Mutating a minibinder against a VOC domain-containing protein

The target is a VOC domain-containing protein from Alphaproteobacteria.

Target sequence: MANYTAAARSNYFRVKNPKAFRRWCNRLNLDIIQPDEDGPESFFAITPSDDDTGCWPSFHPESDEEIDIHQELAPHLDPRDVAILMQSGHEKLRFITGFATAVHADGRTVSISLRDIYDRAREEFGQDLSITEAIY

Starting binder: NNVTLEELKRLRRKWDIAEAEYEKAKKEFDKFLDEEAHKASLEEFLRHYKHWLRYHNRYKRAERQYYRALAEFN

Structure prediction before any mutation:
């Protein structure tokens, strides 16, 4: 059953110091999607390195230290841009998960999950309706 | 200094232990997915999810430590 698998990636954003950002990505086993060149206007996107989970890291690869990837990313961001980190996951057709976080260069975040839809539906349509869980 | 045979054996045992602990954590996460995840809050889901990933991380780190040592031993 180690069949929960995820796919994760970010949008494209600029960073204050490309060399420092690449070192940070390497330390956390993050792959960079583009660019061909490192300049102050280059756009970067990240994804977890090829391992068997596909998840954003929650722990430092070389220790038991729990990390907050959003708080670690924020100081690297160019203040003109917002980073969006998305992750979906599933186990066969039995359930689907998804969550996303927007990261501001000053460390503020906004997060959503796919489960937010249930509360949103109850708010829009009324609290007494039947909403069963989307499992298969 | 080069890696000794005793250090290599120690790291292999550590990796074996981490694998067994990960397999236990994986079975616990699988059971949660089968029985509880459909009704769990996001916070409850993330607690189980992070527990699984903690042990996955420990296992992969032990694996890397062993292979680094093996490369130096050879």
């Amino acid at each position: 059953m180690a069949n929960y698998t995820a796919a994760a990636r970010s949008n494209y954003f600029r960073v204050k110091n490309p060399k420092a950002f690449r070192r940070w990505c390497n330390r956390l086993n993050l792959d960079i999607i583009q660019p061909d060149e490192d300049g102050p206007e280059s756009f970067f996107a990240i994804t977890p390195s090829d391992d068997d989970t596909g998840c954003w890291p929650s722990f430092h690869p070389e220790s038991d230290e729990e990390i907050d990837i959003h708080q670690e990313l924020a100081p690297h961001l160019d203040p003109r841009d917002v980073a969006i980190l998305m992750q979906s996951g599933h186990e066969k057709l039995r359930f689907i998960t998804g969550f996303a976080t927007a990261v501001h260069a000053d460390g503020r975040t906004v997060s959503i999950s796919l489960r937010d839809i249930y509360d949103r539906a109850r708010e829009e349509f009324g609290q007494d309706l039947s909403i069963t869980e989307a499992i298969y | 200094n080069n890696v000794t045979l005793e250090e290599l054996k120690r790291l292999r045992r550590k990796w074996d232990i981490a694998e067994a602990e990960y397999e236990k954590a994986k079975k616990e996460f699988d059971k949660f997915l089968d029985e509880e995840a459909h009704k769990a809050s996001l916070e409850e889901f993330l607690r189980h999810y992070k527990h699984w990933l903690r042990y996955h991380n420990r296992y992969k780190r032990a694996e890397r430590q062993y292979y680094r040592a093996l490369a130096e031993f050879n």

All structures and effects here come from comparing computed models, not from measurements.

1. Problem: Judge the Phe29→Met mutant: does predicted binding drop? Solution: Yes, sharply. Phe29, in the binder's first helix, rests against target Tyr4, whereas the mutant cannot be placed on the target with confidence. A flexible methionine is probably a poor substitute for a flat ring beside that tyrosine.

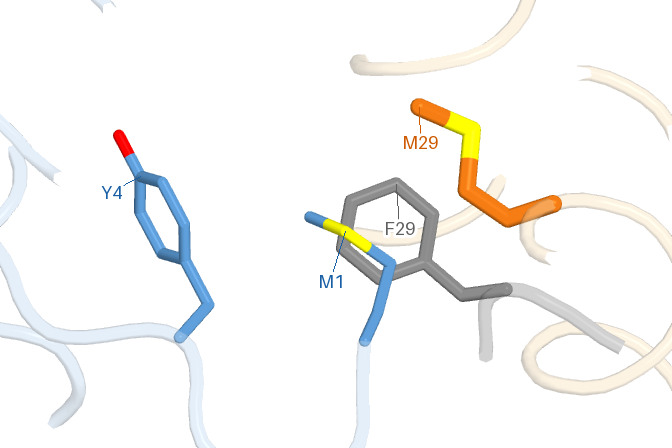
Phe29→Met near target Met1 and Tyr4, with the old side chain gray, the new one orange and target residues blue. Only one of the repeated predictions is pictured each time, with dashes for its possible hydrogen bonds; the text goes by what most predictions agree on, which may be fewer bonds.

2. Problem: Is Arg58→Leu predicted to bind more strongly or more weakly than the parent sequence? Solution: Neither; it binds about equivalently. Leucine, in the second helix, still touches target Asp64 but cannot keep arginine's salt bridge. Binder Arg54 picks up a bridge to Asp64, which may compensate. The parent keeps Arg58.

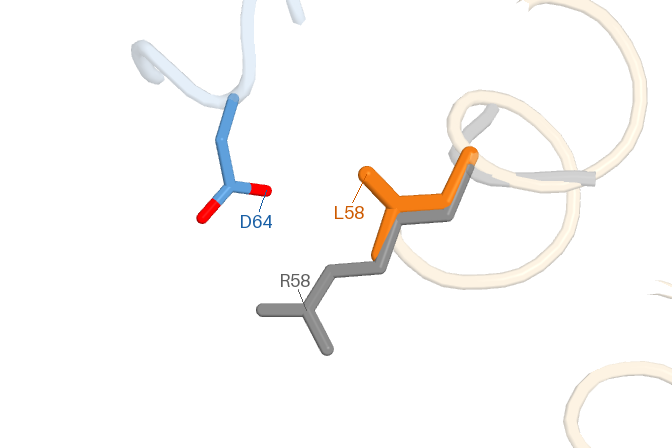
Arg58→Leu beside target Asp64.

3. Problem: Does the Leu33→Met mutant bind less well in the model? Solution: No, about as well. Methionine keeps this first-helix position's hydrophobic contact with target Phe95 and also reaches Tyr4. The extra reach brings no clear benefit, so Leu33 stays.

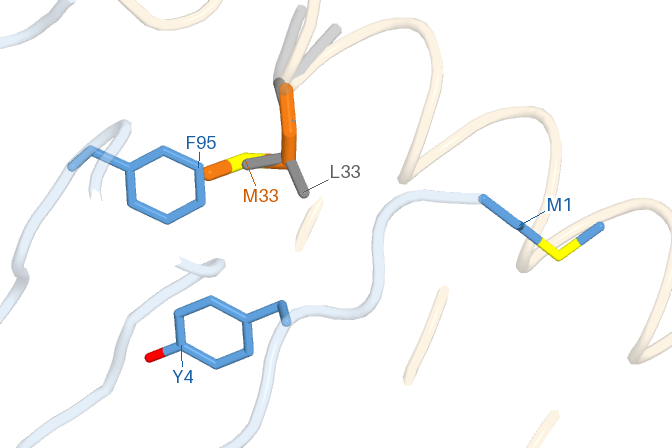
Leu33→Met among target Met1, Tyr4 and Phe95.

4. Problem: Does Tyr49→Trp improve complementarity with the target? Solution: No, predicted binding worsens greatly. Tyr49, in the second helix, lies against target Tyr4 and Cys55 and hydrogen-bonds to Gln87. With tryptophan, no reliable arrangement emerges. Its larger ring may crowd the site, and it lacks tyrosine's hydroxyl.

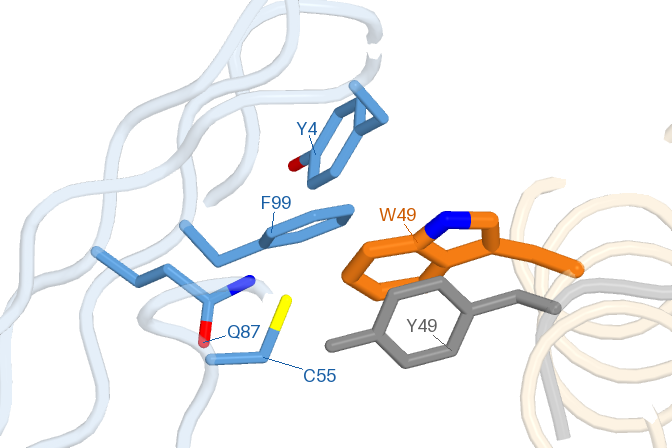
Tyr49→Trp with target Tyr4, Cys55, Gln87 and Phe99.

5. Problem: Should I expect Arg68→Asn to leave binding intact, or change it? Solution: Expect it to stay essentially intact. Arg68, late in the second helix, forms a salt bridge with target Glu62, while asparagine makes no lasting contact. The bridge seems dispensable, perhaps because binder Arg64 also pairs with Glu62. The mutation is not kept.

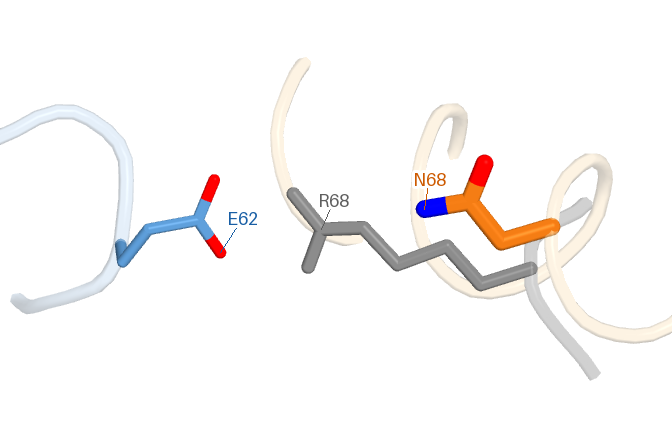
Arg68→Asn near target Glu62.

6. Problem: May I ask whether Arg61→Lys is bad news for binding? Solution: No, the prediction is good news. Arginine, in the second helix, touches target Glu62 and Ser63, bonds to the Ser63 backbone and pairs with Asp64. Lysine instead settles against Glu62 and hydrogen-bonds to its backbone, while binder Arg54 gains a salt bridge to Asp64. This may share out the acidic loop more comfortably. The mutant becomes the parent sequence.

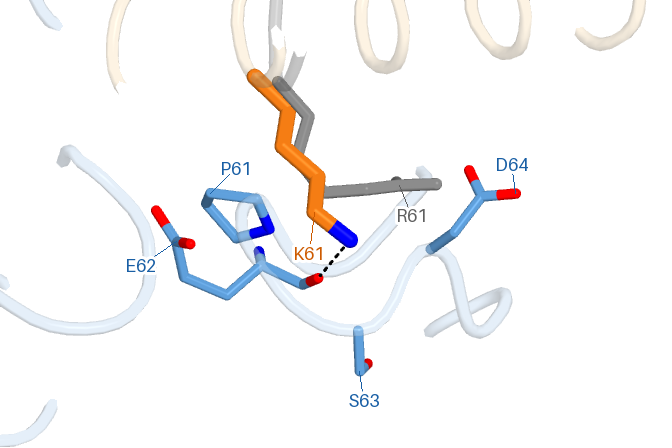
Arg61→Lys along target Pro61, Glu62, Ser63 and Asp64.

7. Problem: Judge the Arg54→Glu mutant: does modelled binding drop? Solution: Yes, steeply. Arg54, in the second helix, leans on target Phe59 and holds Asp64 through a salt bridge and a backbone hydrogen bond. The mutant has no dependable docking. Glutamate brings negative charge toward target Asp64 and Glu66, which probably repel it.

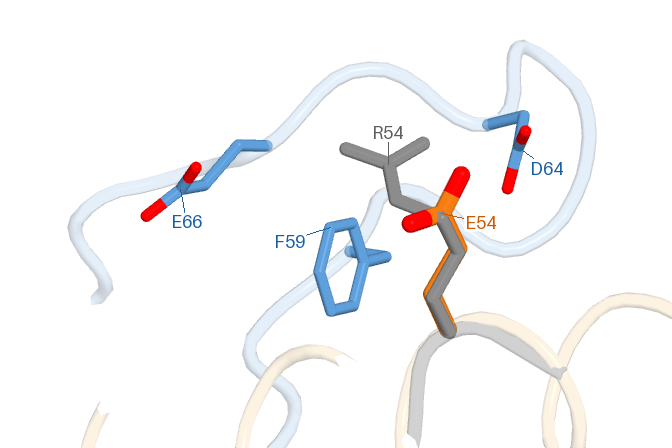
Arg54→Glu laid onto the parent's pose, with target Phe59, Asp64 and Glu66.

8. Problem: Which describes Phe45→His: a stronger binder than the parent sequence, or a weaker one? Solution: A far weaker one, by prediction. Phe45, in the second helix, sits against Thr97 on a target strand. With histidine, the model finds no trustworthy placement. A smaller, more polar ring likely suits this largely hydrophobic surface poorly.

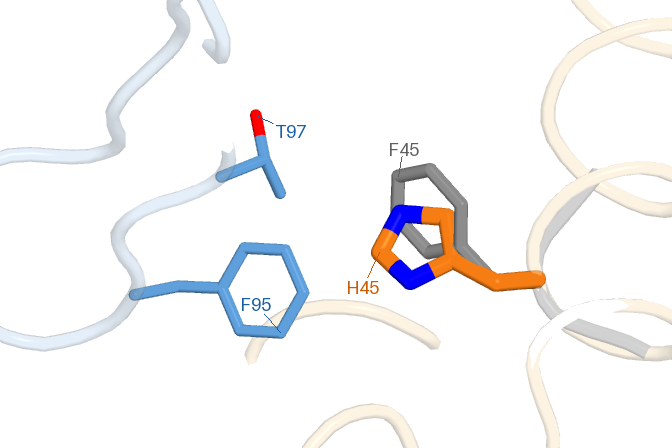
Phe45→His laid onto the parent's pose, with target Phe95 and Thr97.

9. Problem: Does the Arg54→Asn mutant bind less well? Solution: Yes, it is predicted to bind much less well. A well-defined complex again gives way to an uncertain one. Asparagine is neutral, so repulsion alone cannot explain both results here. The site probably needs arginine's length against target Phe59, its positive charge near the acidic loop, or both.

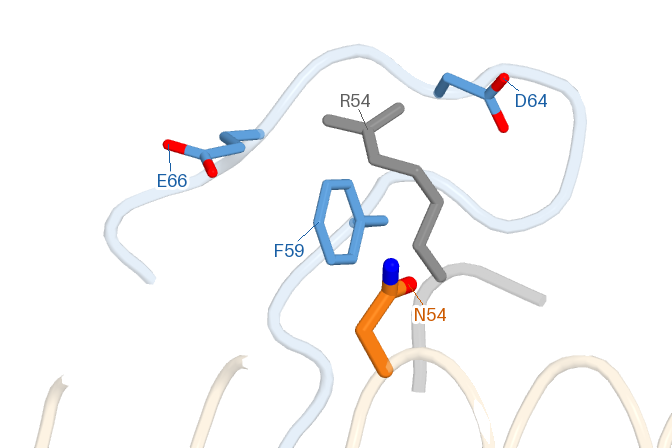
Arg54→Asn with target Phe59, Asp64 and Glu66.

10. Problem: Does Tyr49→Gln improve complementarity? Solution: Yes, predicted binding improves. Glutamine gives up target Tyr4 but keeps the Cys55 contact and the hydrogen bond to Gln87. Binder Leu42 now meets target Phe99 and Ser113, and binder Leu46 also meets Phe99, although Arg54 lets go of Asp64. The slimmer side chain may let the helix seat closer to the target's strands. This mutant is the new parent.

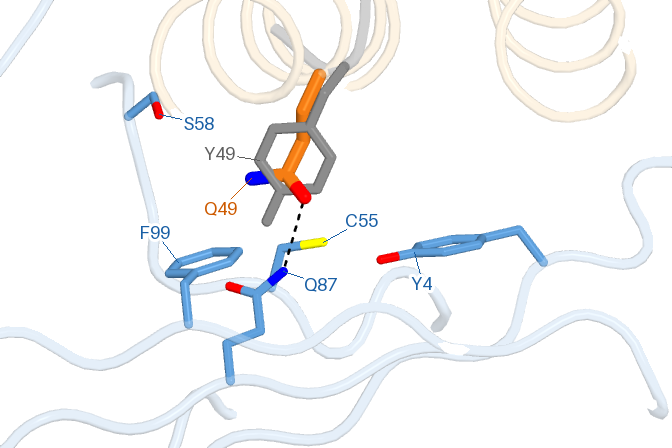
Tyr49→Gln among target Tyr4, Cys55, Ser58, Gln87 and Phe99.

11. Problem: Should I expect Leu33→Val to leave binding intact, or change it? Solution: Expect a change for the better. Leucine by now touches target Tyr4 and Phe95; valine keeps both and adds Glu91. Binder Ala37 and Phe45 also close onto Phe95, with Phe45 leaving Thr97. Since the longer methionine brought no gain earlier, valine's compactness may be what lets its neighbours approach. Val33 joins the parent sequence.

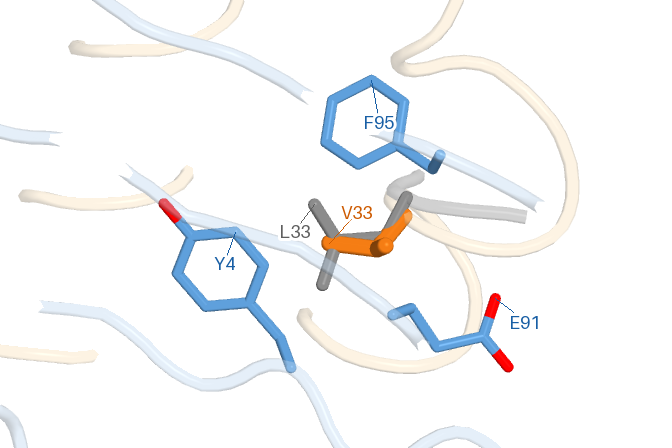
Leu33→Val with target Tyr4, Glu91 and Phe95.

12. Problem: If you don't mind my asking, is Lys61→Arg bad news? Solution: No, in the model it is neither good nor bad. Arginine regains its contacts with target Ser63 and Asp64, in place of lysine's bond to the Glu62 backbone. Lysine's earlier advantage thus seems to depend on the surrounding sequence, though the contacts do not show why. Lys61 stays.

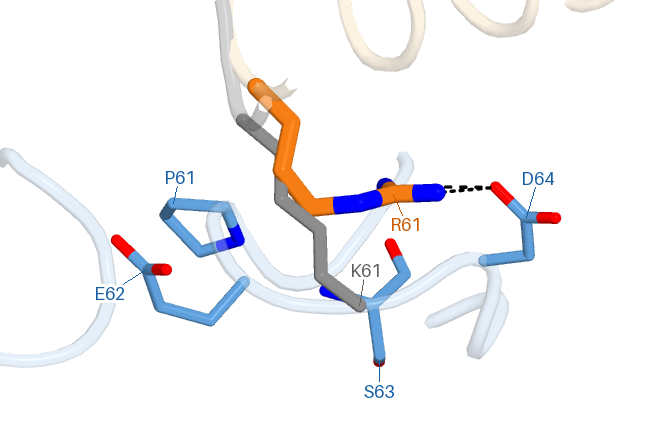
Lys61→Arg along target Pro61, Glu62, Ser63 and Asp64.

13. Problem: Judge the Phe29→Leu mutant: does computed binding drop? Solution: Yes, it drops. Leucine still touches target Tyr4, and other contacts form nearby, but binder His38 loses its backbone bond to target Arg115 and binder Arg54 its salt bridge to Glu66. Together with the methionine result, this suggests that an aromatic ring positions the binder better. Phe29 remains.

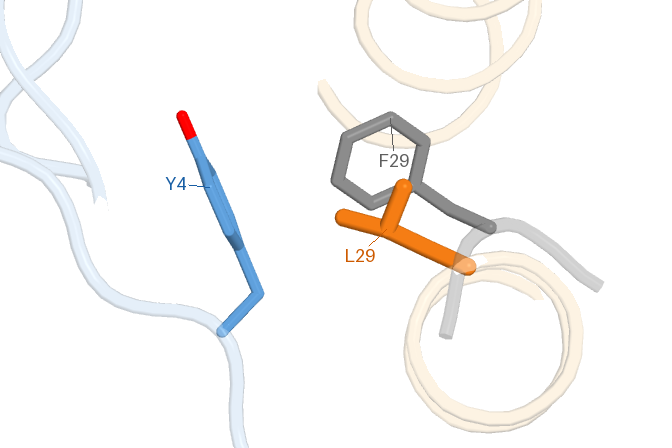
Phe29→Leu beside target Tyr4.

14. Problem: Is Lys61→Tyr a stronger binder than the parent sequence, or a weaker one? Solution: It is predicted to be much weaker. Tyrosine hydrogen-bonds to target Glu62 and spreads onto Arg27, Asn29 and Pro61, but the whole binder shifts. Its Phe29 and Val33 leave target Tyr4, and Val33 also leaves Phe95. The bulky, uncharged ring apparently gains local contacts at the expense of distant hydrophobic ones.

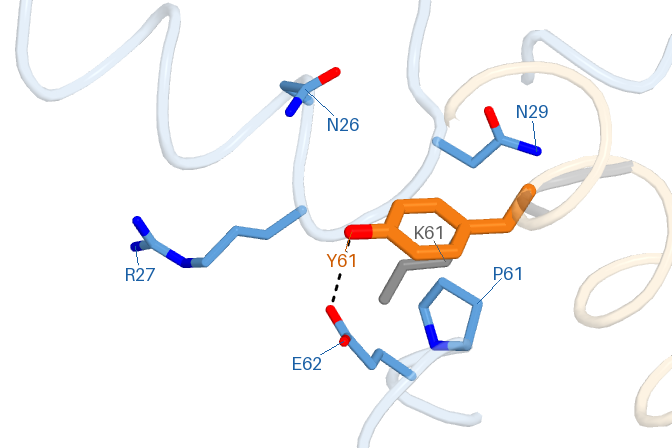
Lys61→Tyr with the old binder laid onto the new pose, near target Asn26, Arg27, Asn29, Pro61 and Glu62.

15. Problem: Does the Gln49→Asn mutant bind less well in the model? Solution: Yes, less well. Glutamine contacts target Cys55 and hydrogen-bonds to Gln87, whereas asparagine only grazes them. It offers the same amide on a chain one carbon shorter, so reach is the likely shortfall. The parent keeps Gln49.

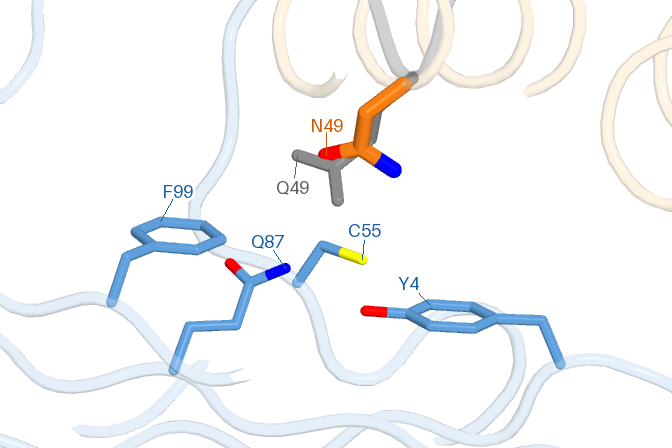
Gln49→Asn among target Tyr4, Cys55, Gln87 and Phe99.

16. Problem: Does Asp30→Thr improve complementarity? Solution: No, predicted binding is about unchanged. Asp30, in the first helix, only brushes target Ala2 and Tyr4, and threonine has no persistent partner. Binder His56 loses a hydrogen bond to target Asp52 at no evident cost. Position 30 appears peripheral, and the mutation is set aside.

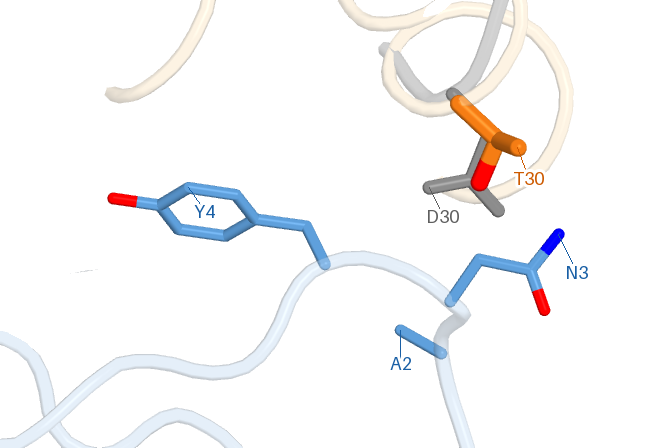
Asp30→Thr near target Ala2, Asn3 and Tyr4.

The best design is Leu33→Val/Tyr49→Gln/Arg61→Lys, which has a confidently modelled interface and is predicted to bind far better than the starting binder.

Final sequence: NNVTLEELKRLRRKWDIAEAEYEKAKKEFDKFVDEEAHKASLEEFLRHQKHWLRYHNRYKKAERQYYRALAEFN

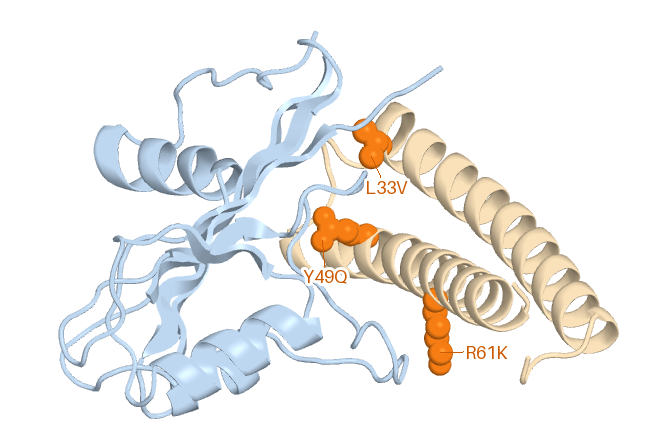
The final complex, with the target pale blue, the binder pale orange and the mutated side chains as orange spheres.

The predictions favor a binder that covers the target's aromatic residues Tyr4, Phe95 and Phe99 with hydrophobic side chains: phenylalanine at binder positions 29 and 45, a compact valine at 33, and support from Leu42 and Leu46. At 49 they favor glutamine, slim yet long enough to reach target Cys55 and Gln87. Binder Trp52 and Leu53 also lie against target Thr53 and Cys55, though neither was varied.

Along the target's acidic loop, the predictions favor long, positive side chains: arginine at 54, beside target Phe59 and Glu66, and lysine at 61, beside Glu62, with arginine about as good in the later background. Positions 30, 58 and 68 each tolerate the substitution tried. The changes to avoid, by these models, are non-aromatic residues at 29, a polar ring at 45, an oversized or too-short side chain at 49, acidic or short neutral residues at 54, and a bulky ring at 61.